Side-chain recognition between a nanobody and an acyl carrier protein

A serine at the start of a helix, flanked by an aspartate and a leucine, was the landmark of this site on the acyl carrier protein from Lactobacillales. In this family, that serine carries the phosphopantetheine arm that holds growing acyl chains.

Target sequence: MTFEKIQAIIVDQLDKEEAEVQLTTNFREDLEADSLDLFQIINDIEDEFDIKIETEEGLNTVQDIVNFVEAELKNK

Starting nanobody (VHH) sequence: QLQLVESGGGLVQAGGSMRLSCAASRNIIDYTMGWHRQAPGKQRELVAKIRGTRTYYADSVKGRFTISRDNTKNTVYLQMNSLKVEDTAVYYCAAGWYPNGPIYWGQGTQVTVSS

Modelled complex:
């Protein structure tokens, strides 16, 4: 499932608990992700799903990323 | 502007050890500092990062590499033990800022592990 894979990436990169990483979770506000953290999370998601994410604009919550990834996968 | 300069790279035999240093042009206490590496023809990948006292390591280097920082010298280190040929890469020092900001990169230092 797309969410579970994305959740696992975030948990690993930020050393958080699964319960802290839900669809409504905000990367910067809730998880304190910095610019280097987000760089790595995006790279890991790109690799996991074999997609490109050219911009972080509009990608603030876990739900935003799941929606983006699912849309990209549907167009493959 | 934050400037980062790596040093300590070179040639080492498999199984050996090497320590990389990254000197910063100013205080780094509030940055997340990291080491990344890039082998020829491959994407630059995270090796280790440190924010405050919290550290993270890529699975491929856990137990072999240690990141540390000396805030009084504005320097970050990467101690690399039990080196493998697949650790051969250019190693880059990086700095990130919360919640937003540019990522600052060093020029890189070559690490070559021979069998």
């Amino acid at each position: 499932m797309t969410f579970e894979k994305i959740q696992a990436i975030i948990v690993d990169q930020l050393d958080k608990e699964e319960a802290e990483v839900q669809l409504t979770t905000n990367f910067r506000e809730d998880l304190e992700a910095d610019s280097l953290d987000l760089f790595q999370i995006i790279n890991d998601i790109e690799d996991e799903f074999d997609i490109k994410i050219e911009t972080e604009e509009g990608l603030n919550t876990v739900q935003d990323i799941v929606n983006f990834v699912e849309a990209e996968l549907k167009n493959k | 502007q934050l400037q980062l300069v790596e040093s300590g790279g070179g040639l080492v035999q498999a199984g050996g050890s090497m320590r990389l240093s990254c000197a910063a042009s100013r205080n780094i206490i509030d940055y997340t500092m990291g080491w990344h590496r890039q082998a020829p023809g491959k994407q630059r990948e995270l090796v280790a990062k440190i924010r405050g006292t919290r550290t993270y390591y890529a699975d491929s280097v856990k137990g072999r590499f240690t990141i540390s920082r000396d805030n009084t010298k504005n320097t970050v280190y990467l101690q690399m033990n039990s080196l493998k040929v697949e650790d051969t890469a250019v190693y880059y020092c990086a700095a990130g800022w919360y919640p937003n900001g540019p990522i600052y990169w060093g020029q890189g230092t070559q690490v070559t592990v021979s069998s």

All structures and binding effects were computed with a model, and none was measured. Residues are numbered sequentially along each chain, without an antibody numbering scheme. Each step was made on the running best, initially the starting nanobody, and compared with it.

1. R54Y in CDR2 was combined with A94V in CDR3. Binder R54 had lain near the like charge of target K16, while A94 had rested against target L36. Predicted binding was reduced, and both mutations were dropped. The variant could not be placed reliably on the target, and the effects of the two changes could not be separated.

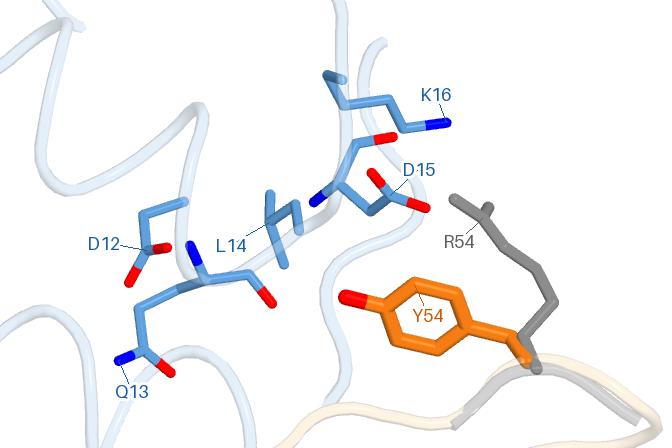
R54Y overlaid on the earlier pose near target D12, Q13, L14, D15 and K16, with the old side chain gray, the new one orange and target residues blue. Only one of the repeated predictions is pictured each time, with dashes for its possible hydrogen bonds; the text goes by what most predictions agree on, which may be fewer bonds.

2. N100E replaced a CDR3 asparagine that had lain against target R28 and hydrogen-bonded to it. The variant was a poorer predicted binder and was set aside. No dependable binding geometry emerged. Although glutamate can pair with arginine, the target is acidic overall and may have disfavored a negative charge at this point in the loop.

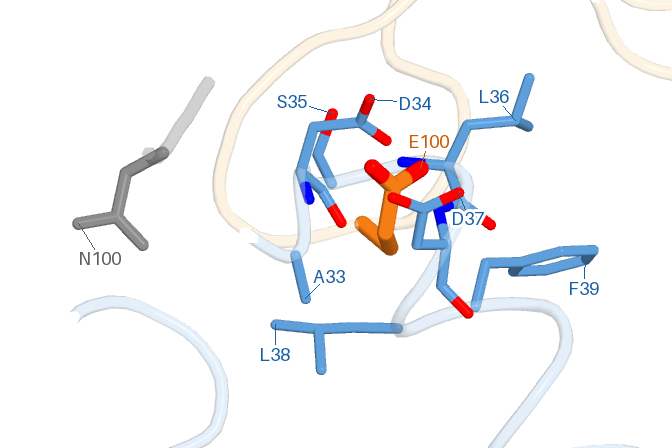
N100E overlaid on the earlier pose, with target A33, D34, S35, L36, D37, L38 and F39.

3. R54V removed the binder's positive charge near target K16, with no accompanying change. This reduced predicted binding, so R54 stayed. There was no trustworthy structure to explain the loss, but the arginine's general attraction to an acidic protein may have outweighed one local repulsion.

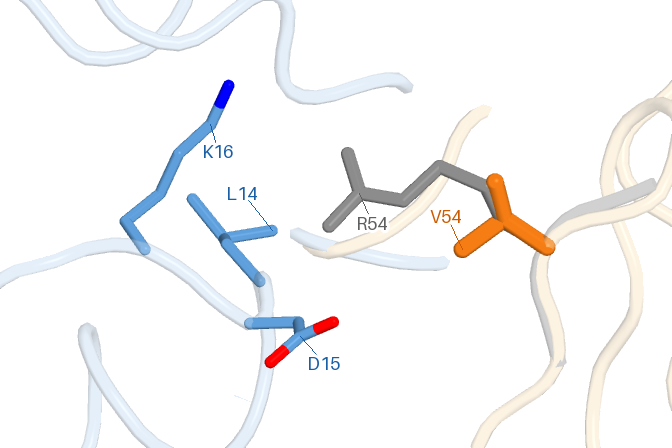
R54V overlaid on the earlier pose beside target L14, D15 and K16.

4. T32Y put an aromatic ring in CDR1, where threonine had touched target D34 and formed a hydrogen bond with it. The result was a poorer predicted binder, and the running best stood. The variant's placement was uncertain. Tyrosine was plausibly too large for a position so close to the target surface.

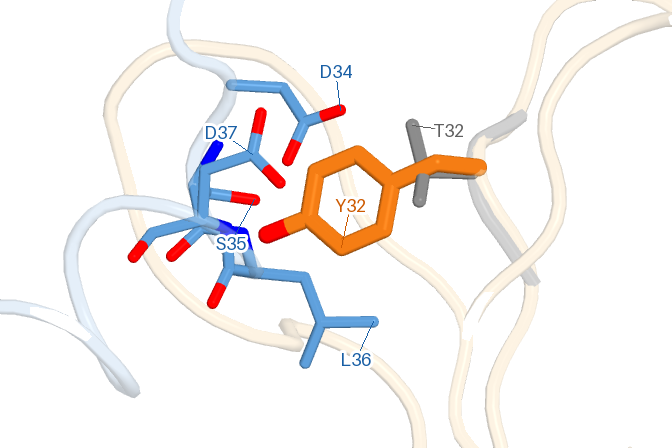
T32Y overlaid on the earlier pose, with target D34, S35, L36 and D37.

5. W97Q changed a CDR3 residue whose main chain had hydrogen-bonded to both the backbone and the side chain of target S35. Predicted binding improved, and the variant became the running best. Q97 made the same bonds, which had not involved the indole ring. These contacts did not explain the gain, although a smaller polar side chain may have suited the loop better.

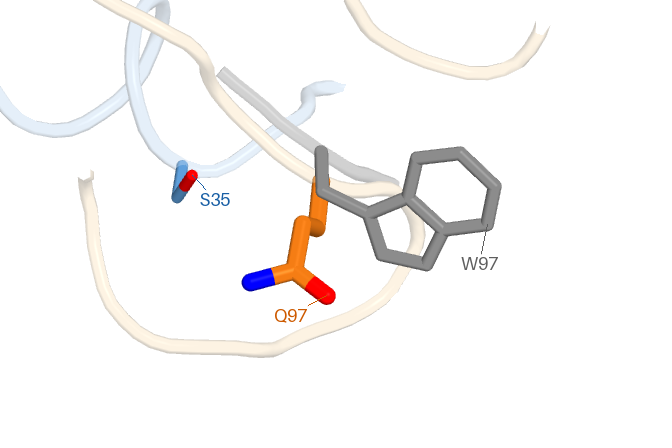
W97Q beside target S35.

6. Y98L and N100F were made together in CDR3. Y98 had lain across target R28, E32, A33 and D34 and hydrogen-bonded to the R28 backbone, while N100 had only grazed R28. The pair reduced predicted binding and was not kept. L98 still met E32, A33 and D34 but lost R28, against which F100 now rested, and binder R51 gained a salt bridge to target D37. Losing polar groups near R28 may have been costly, but neither mutation could be blamed alone.

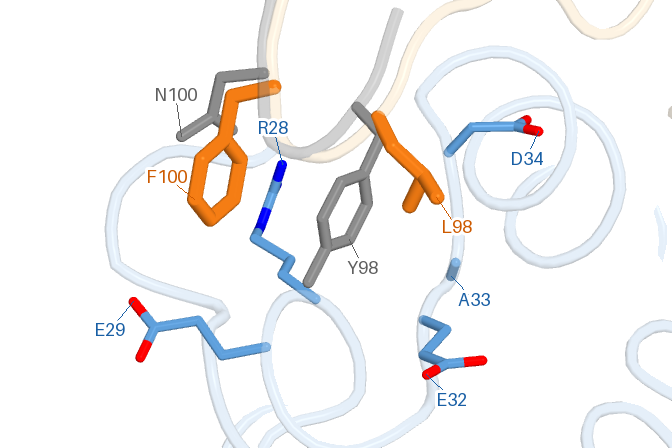
Y98L and N100F with target R28, E29, E32, A33 and D34.

7. G34I in CDR1 was paired with Y56L in CDR2. Binder G34 had made slight contact with target L36, and Y56 had leaned on target Q13 and hydrogen-bonded to it. Predicted binding was greatly reduced, and both were discarded. No reliable complex was obtained. Crowding by isoleucine, loss of the tyrosine hydroxyl, or both could have been responsible.

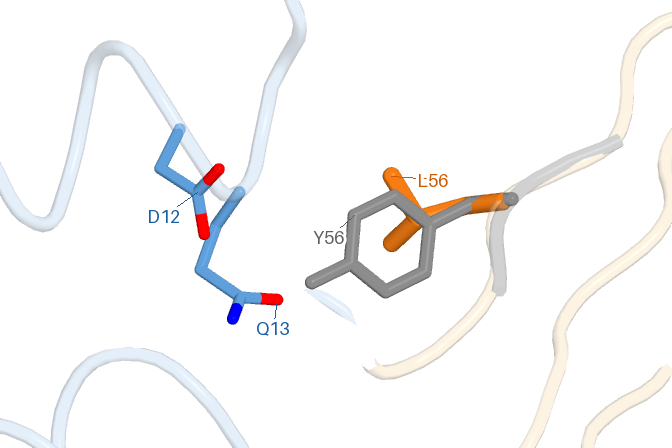
Y56L overlaid on the earlier pose near target D12 and Q13.

8. K49L exchanged the CDR2 lysine that had formed a salt bridge with target D37 for a hydrophobic residue. The variant was a much poorer predicted binder, so K49 remained. The model found no convincing arrangement for the two proteins. Leucine probably left the target carboxylate facing a nonpolar surface without its countercharge.

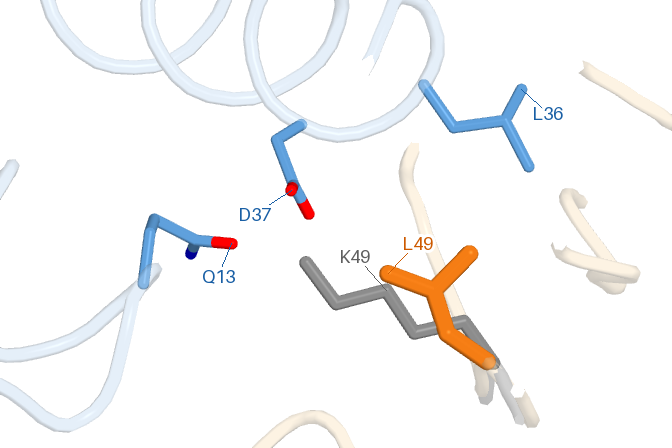
K49L overlaid on the earlier pose, with target Q13, L36 and D37.

9. T32A shortened the CDR1 threonine, which in the running best had contacted target D34 and L36 and hydrogen-bonded to D34. This gave a better predicted binder, and the mutation was carried forward with W97Q. A32 still touched D34, though without the hydrogen bond. Binder K49 now settled against D34 and L36 and gained a salt bridge to D34, while binder A94 eased away from L36. The smaller residue seemed to give the lysine room, trading a neutral hydrogen bond for an ion pair.

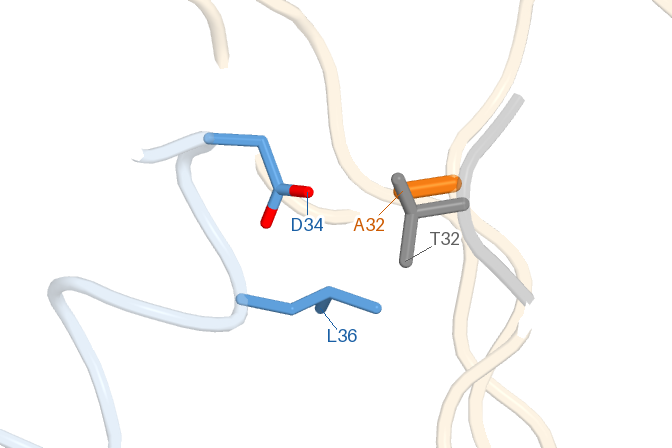
T32A beside target D34 and L36.

10. A95W enlarged a CDR3 alanine that had scarcely reached target L36. Predicted binding was reduced, and alanine was retained. The tryptophan found no lasting partner on the target. Binder A32 and A94 gained contact with L36, but Y98 and N100 lost their hydrogen bonds to target R28, suggesting that the added bulk had shifted the loop.

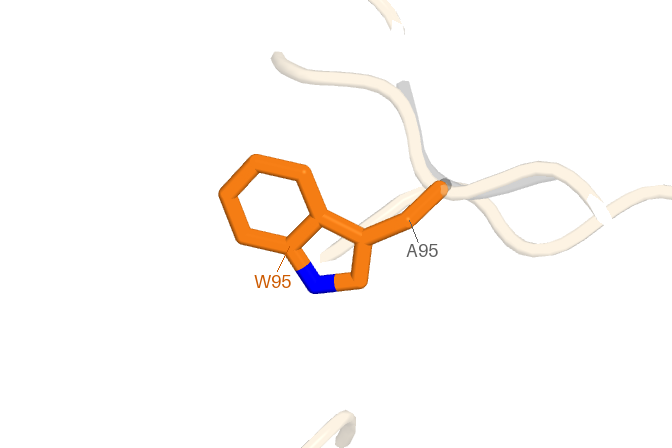
A95W, with no target residue near enough to be drawn.

11. R51Y and Y56T altered CDR2 together. R51 had lain against target D34 in a salt bridge and hydrogen-bonded to the target E32 backbone, and Y56 had contacted and hydrogen-bonded to target Q13. A poorer predicted binder resulted, and neither mutation was adopted. Y51 merely brushed D34, while T56 had no persistent contact. Both positions had lost their hold, so either could have accounted for the decline.

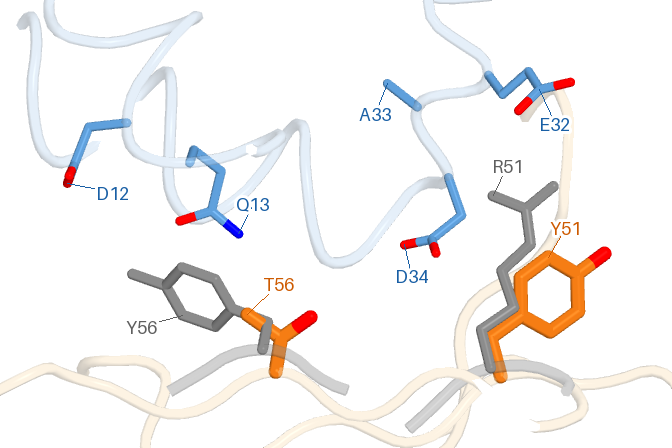
R51Y and Y56T with target D12, Q13, E32, A33 and D34.

12. I103Y replaced the CDR3 isoleucine that had nestled against target S35, L36 and F39. It sharply reduced predicted binding and was rejected. The variant had no well-defined position on the target. The patch probably accommodated a compact, branched hydrocarbon more easily than a long, rigid ring with a polar tip.

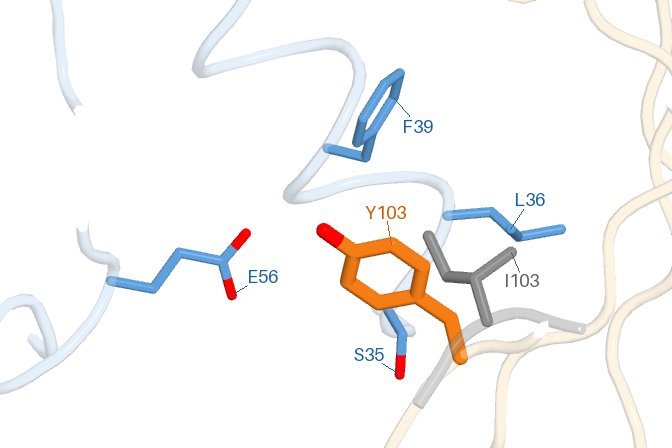
I103Y with target S35, L36, F39 and E56.

13. Y98G and G101D removed one CDR3 side chain and added another. Y98 had covered target E32, A33 and D34 and hydrogen-bonded to the R28 backbone, whereas G101 had only skimmed target S35. Predicted binding was improved, and both mutations joined the running best. G98 formed a main-chain hydrogen bond with the S35 backbone, and D101 made a salt bridge with R28. Binder P99 gained contact with target F27 and A33, binder R54 paired with target E32, and binder N100 let go of R28. The loop appeared to have reseated itself, though the step did not show how much each mutation contributed.

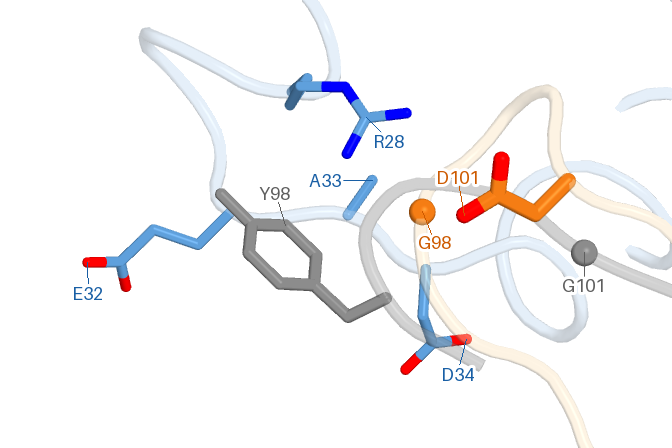
Y98G and G101D with target R28, E32, A33 and D34.

14. G96S added a small side chain to a CDR3 glycine that had lightly touched target S35 and L36. The variant was a far poorer predicted binder, and glycine stayed. S96 pressed against both residues and hydrogen-bonded to S35. Binder G98 and P99 also gained hydrogen bonds to S35, as did N100 to target E29. However, Q97 lost its bond to the S35 backbone, R51 its bond to the E32 backbone, and P99 its contact with F27. The new bonds apparently came at the expense of a better-fitting loop conformation.

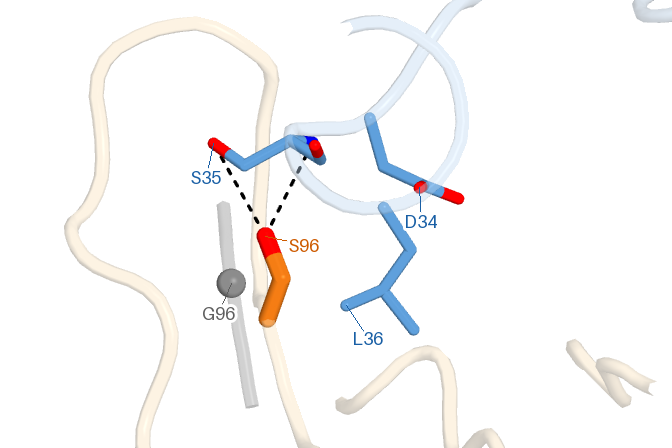
G96S beside target D34, S35 and L36.

15. N100D turned the amide of binder N100, by then hydrogen-bonded to the backbone of target E56, into a carboxylate. Predicted binding was strongly reduced, leaving the running best in place. D100 held no stable contact, and the nanobody adopted a different pose. Aspartate lacks the amide's hydrogen-bond donor and may also have been repelled by E56, in keeping with the earlier result for glutamate.

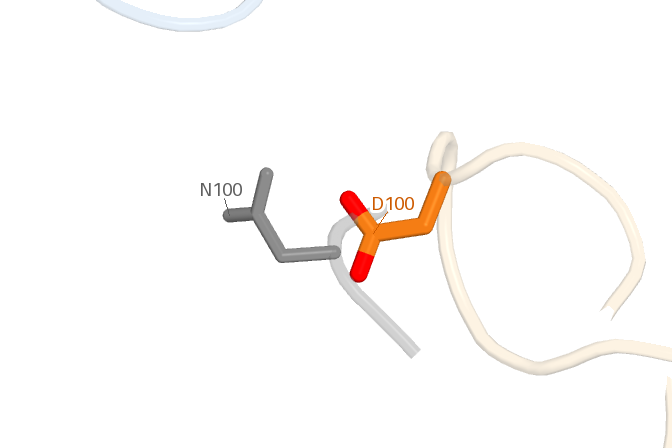
N100D with the earlier binder overlaid on the new pose and no target residue near enough to be drawn.

16. G96L placed a large hydrophobic side chain on the binder glycine that had just reached target S35 and L36. This made a much poorer predicted binder and was not retained. No credible pose was found. Taken with the serine result, it suggested that the position needed either the small size of glycine or its backbone freedom.

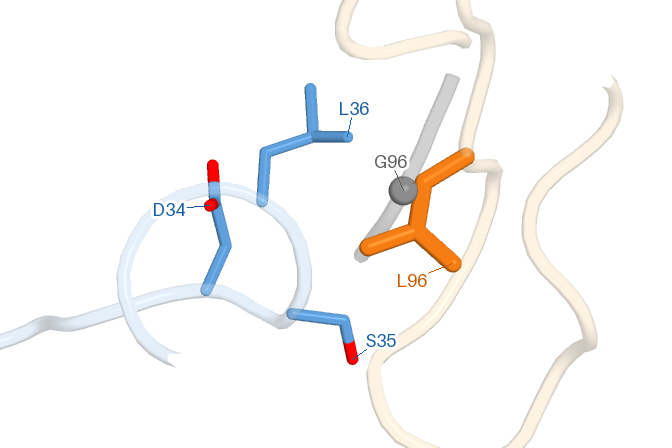
G96L with target D34, S35 and L36.

17. A94S added a hydroxyl to a binder alanine in marginal contact with target L36. Predicted binding was essentially unchanged, and the running best kept alanine. S94 touched L36 just as lightly. Binder Q43 gained a hydrogen bond to target N43, while binder H36 lost contact with L36 and R54 lost its salt bridge to target E32. Serine was presumably small enough to fit, with the other shifts roughly balancing.

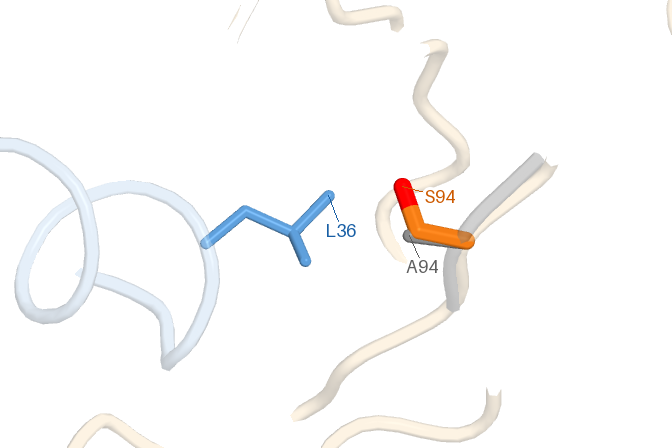
A94S beside target L36.

18. K49R substituted arginine for the binder lysine that had rested on target D34 and L36 and formed salt bridges with D34 and D37. The variant was a comparable predicted binder and was not carried forward. R49 kept the bridge to D37 and hydrogen-bonded to target Q13, but gave up D34 and L36. Binder A32, R51 and Y56 gained interactions, while binder H36, Q43 and R44 lost some. Set beside K49L, this implied that positive charge mattered more than the shape of the group bearing it.

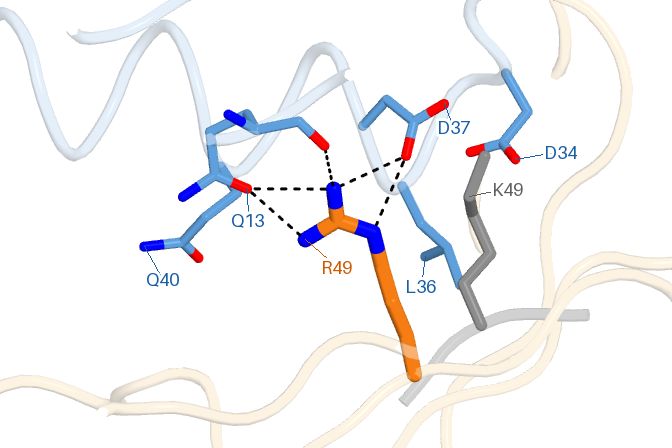
K49R with target Q13, D34, L36, D37 and Q40.

The best design overall carried T32A, W97Q, Y98G and G101D. It was a far better predicted binder than the start, although its modelled interface was only moderately confident.

Final sequence: QLQLVESGGGLVQAGGSMRLSCAASRNIIDYAMGWHRQAPGKQRELVAKIRGTRTYYADSVKGRFTISRDNTKNTVYLQMNSLKVEDTAVYYCAAGQGPNDPIYWGQGTQVTVSS

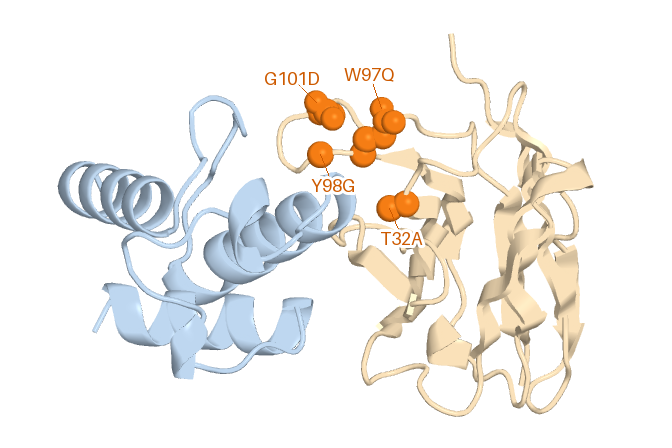
The final complex, with the target pale blue, the binder pale orange and the side chains that differ from the start shown as orange spheres.

The predictions favored a binder that met target S35 with the main chain of CDR3 and enclosed neighboring L36 and F39 with compact packing. Glycine at binder position 96 and glutamine at 97 suited the loop, as did G98 and D101 as a pair, with D101 facing target R28 and P99 lying against target F27, R28, A33 and L38. Isoleucine at 103 served the hydrophobic patch, supported by framework H36 and W105, which were never varied. The acidic target residues E32, D34 and D37 called for positive charge in CDR2: lysine or arginine at 49, arginine at 54, and probably arginine at 51. Alanine at binder position 32 appeared to leave room for that pairing. Binder Y56 supplied a hydrogen bond to target Q13, though like R51 it was changed only in combination.

The predictions disfavored bulky side chains at binder positions 32 and 95, tyrosine at 103, even a small side chain at 96, an acid at 100, and loss of positive charge from CDR2. Overall, they favored a close backbone fit around the target serine, with hydrophobic contact on one side and well-placed charges on the other.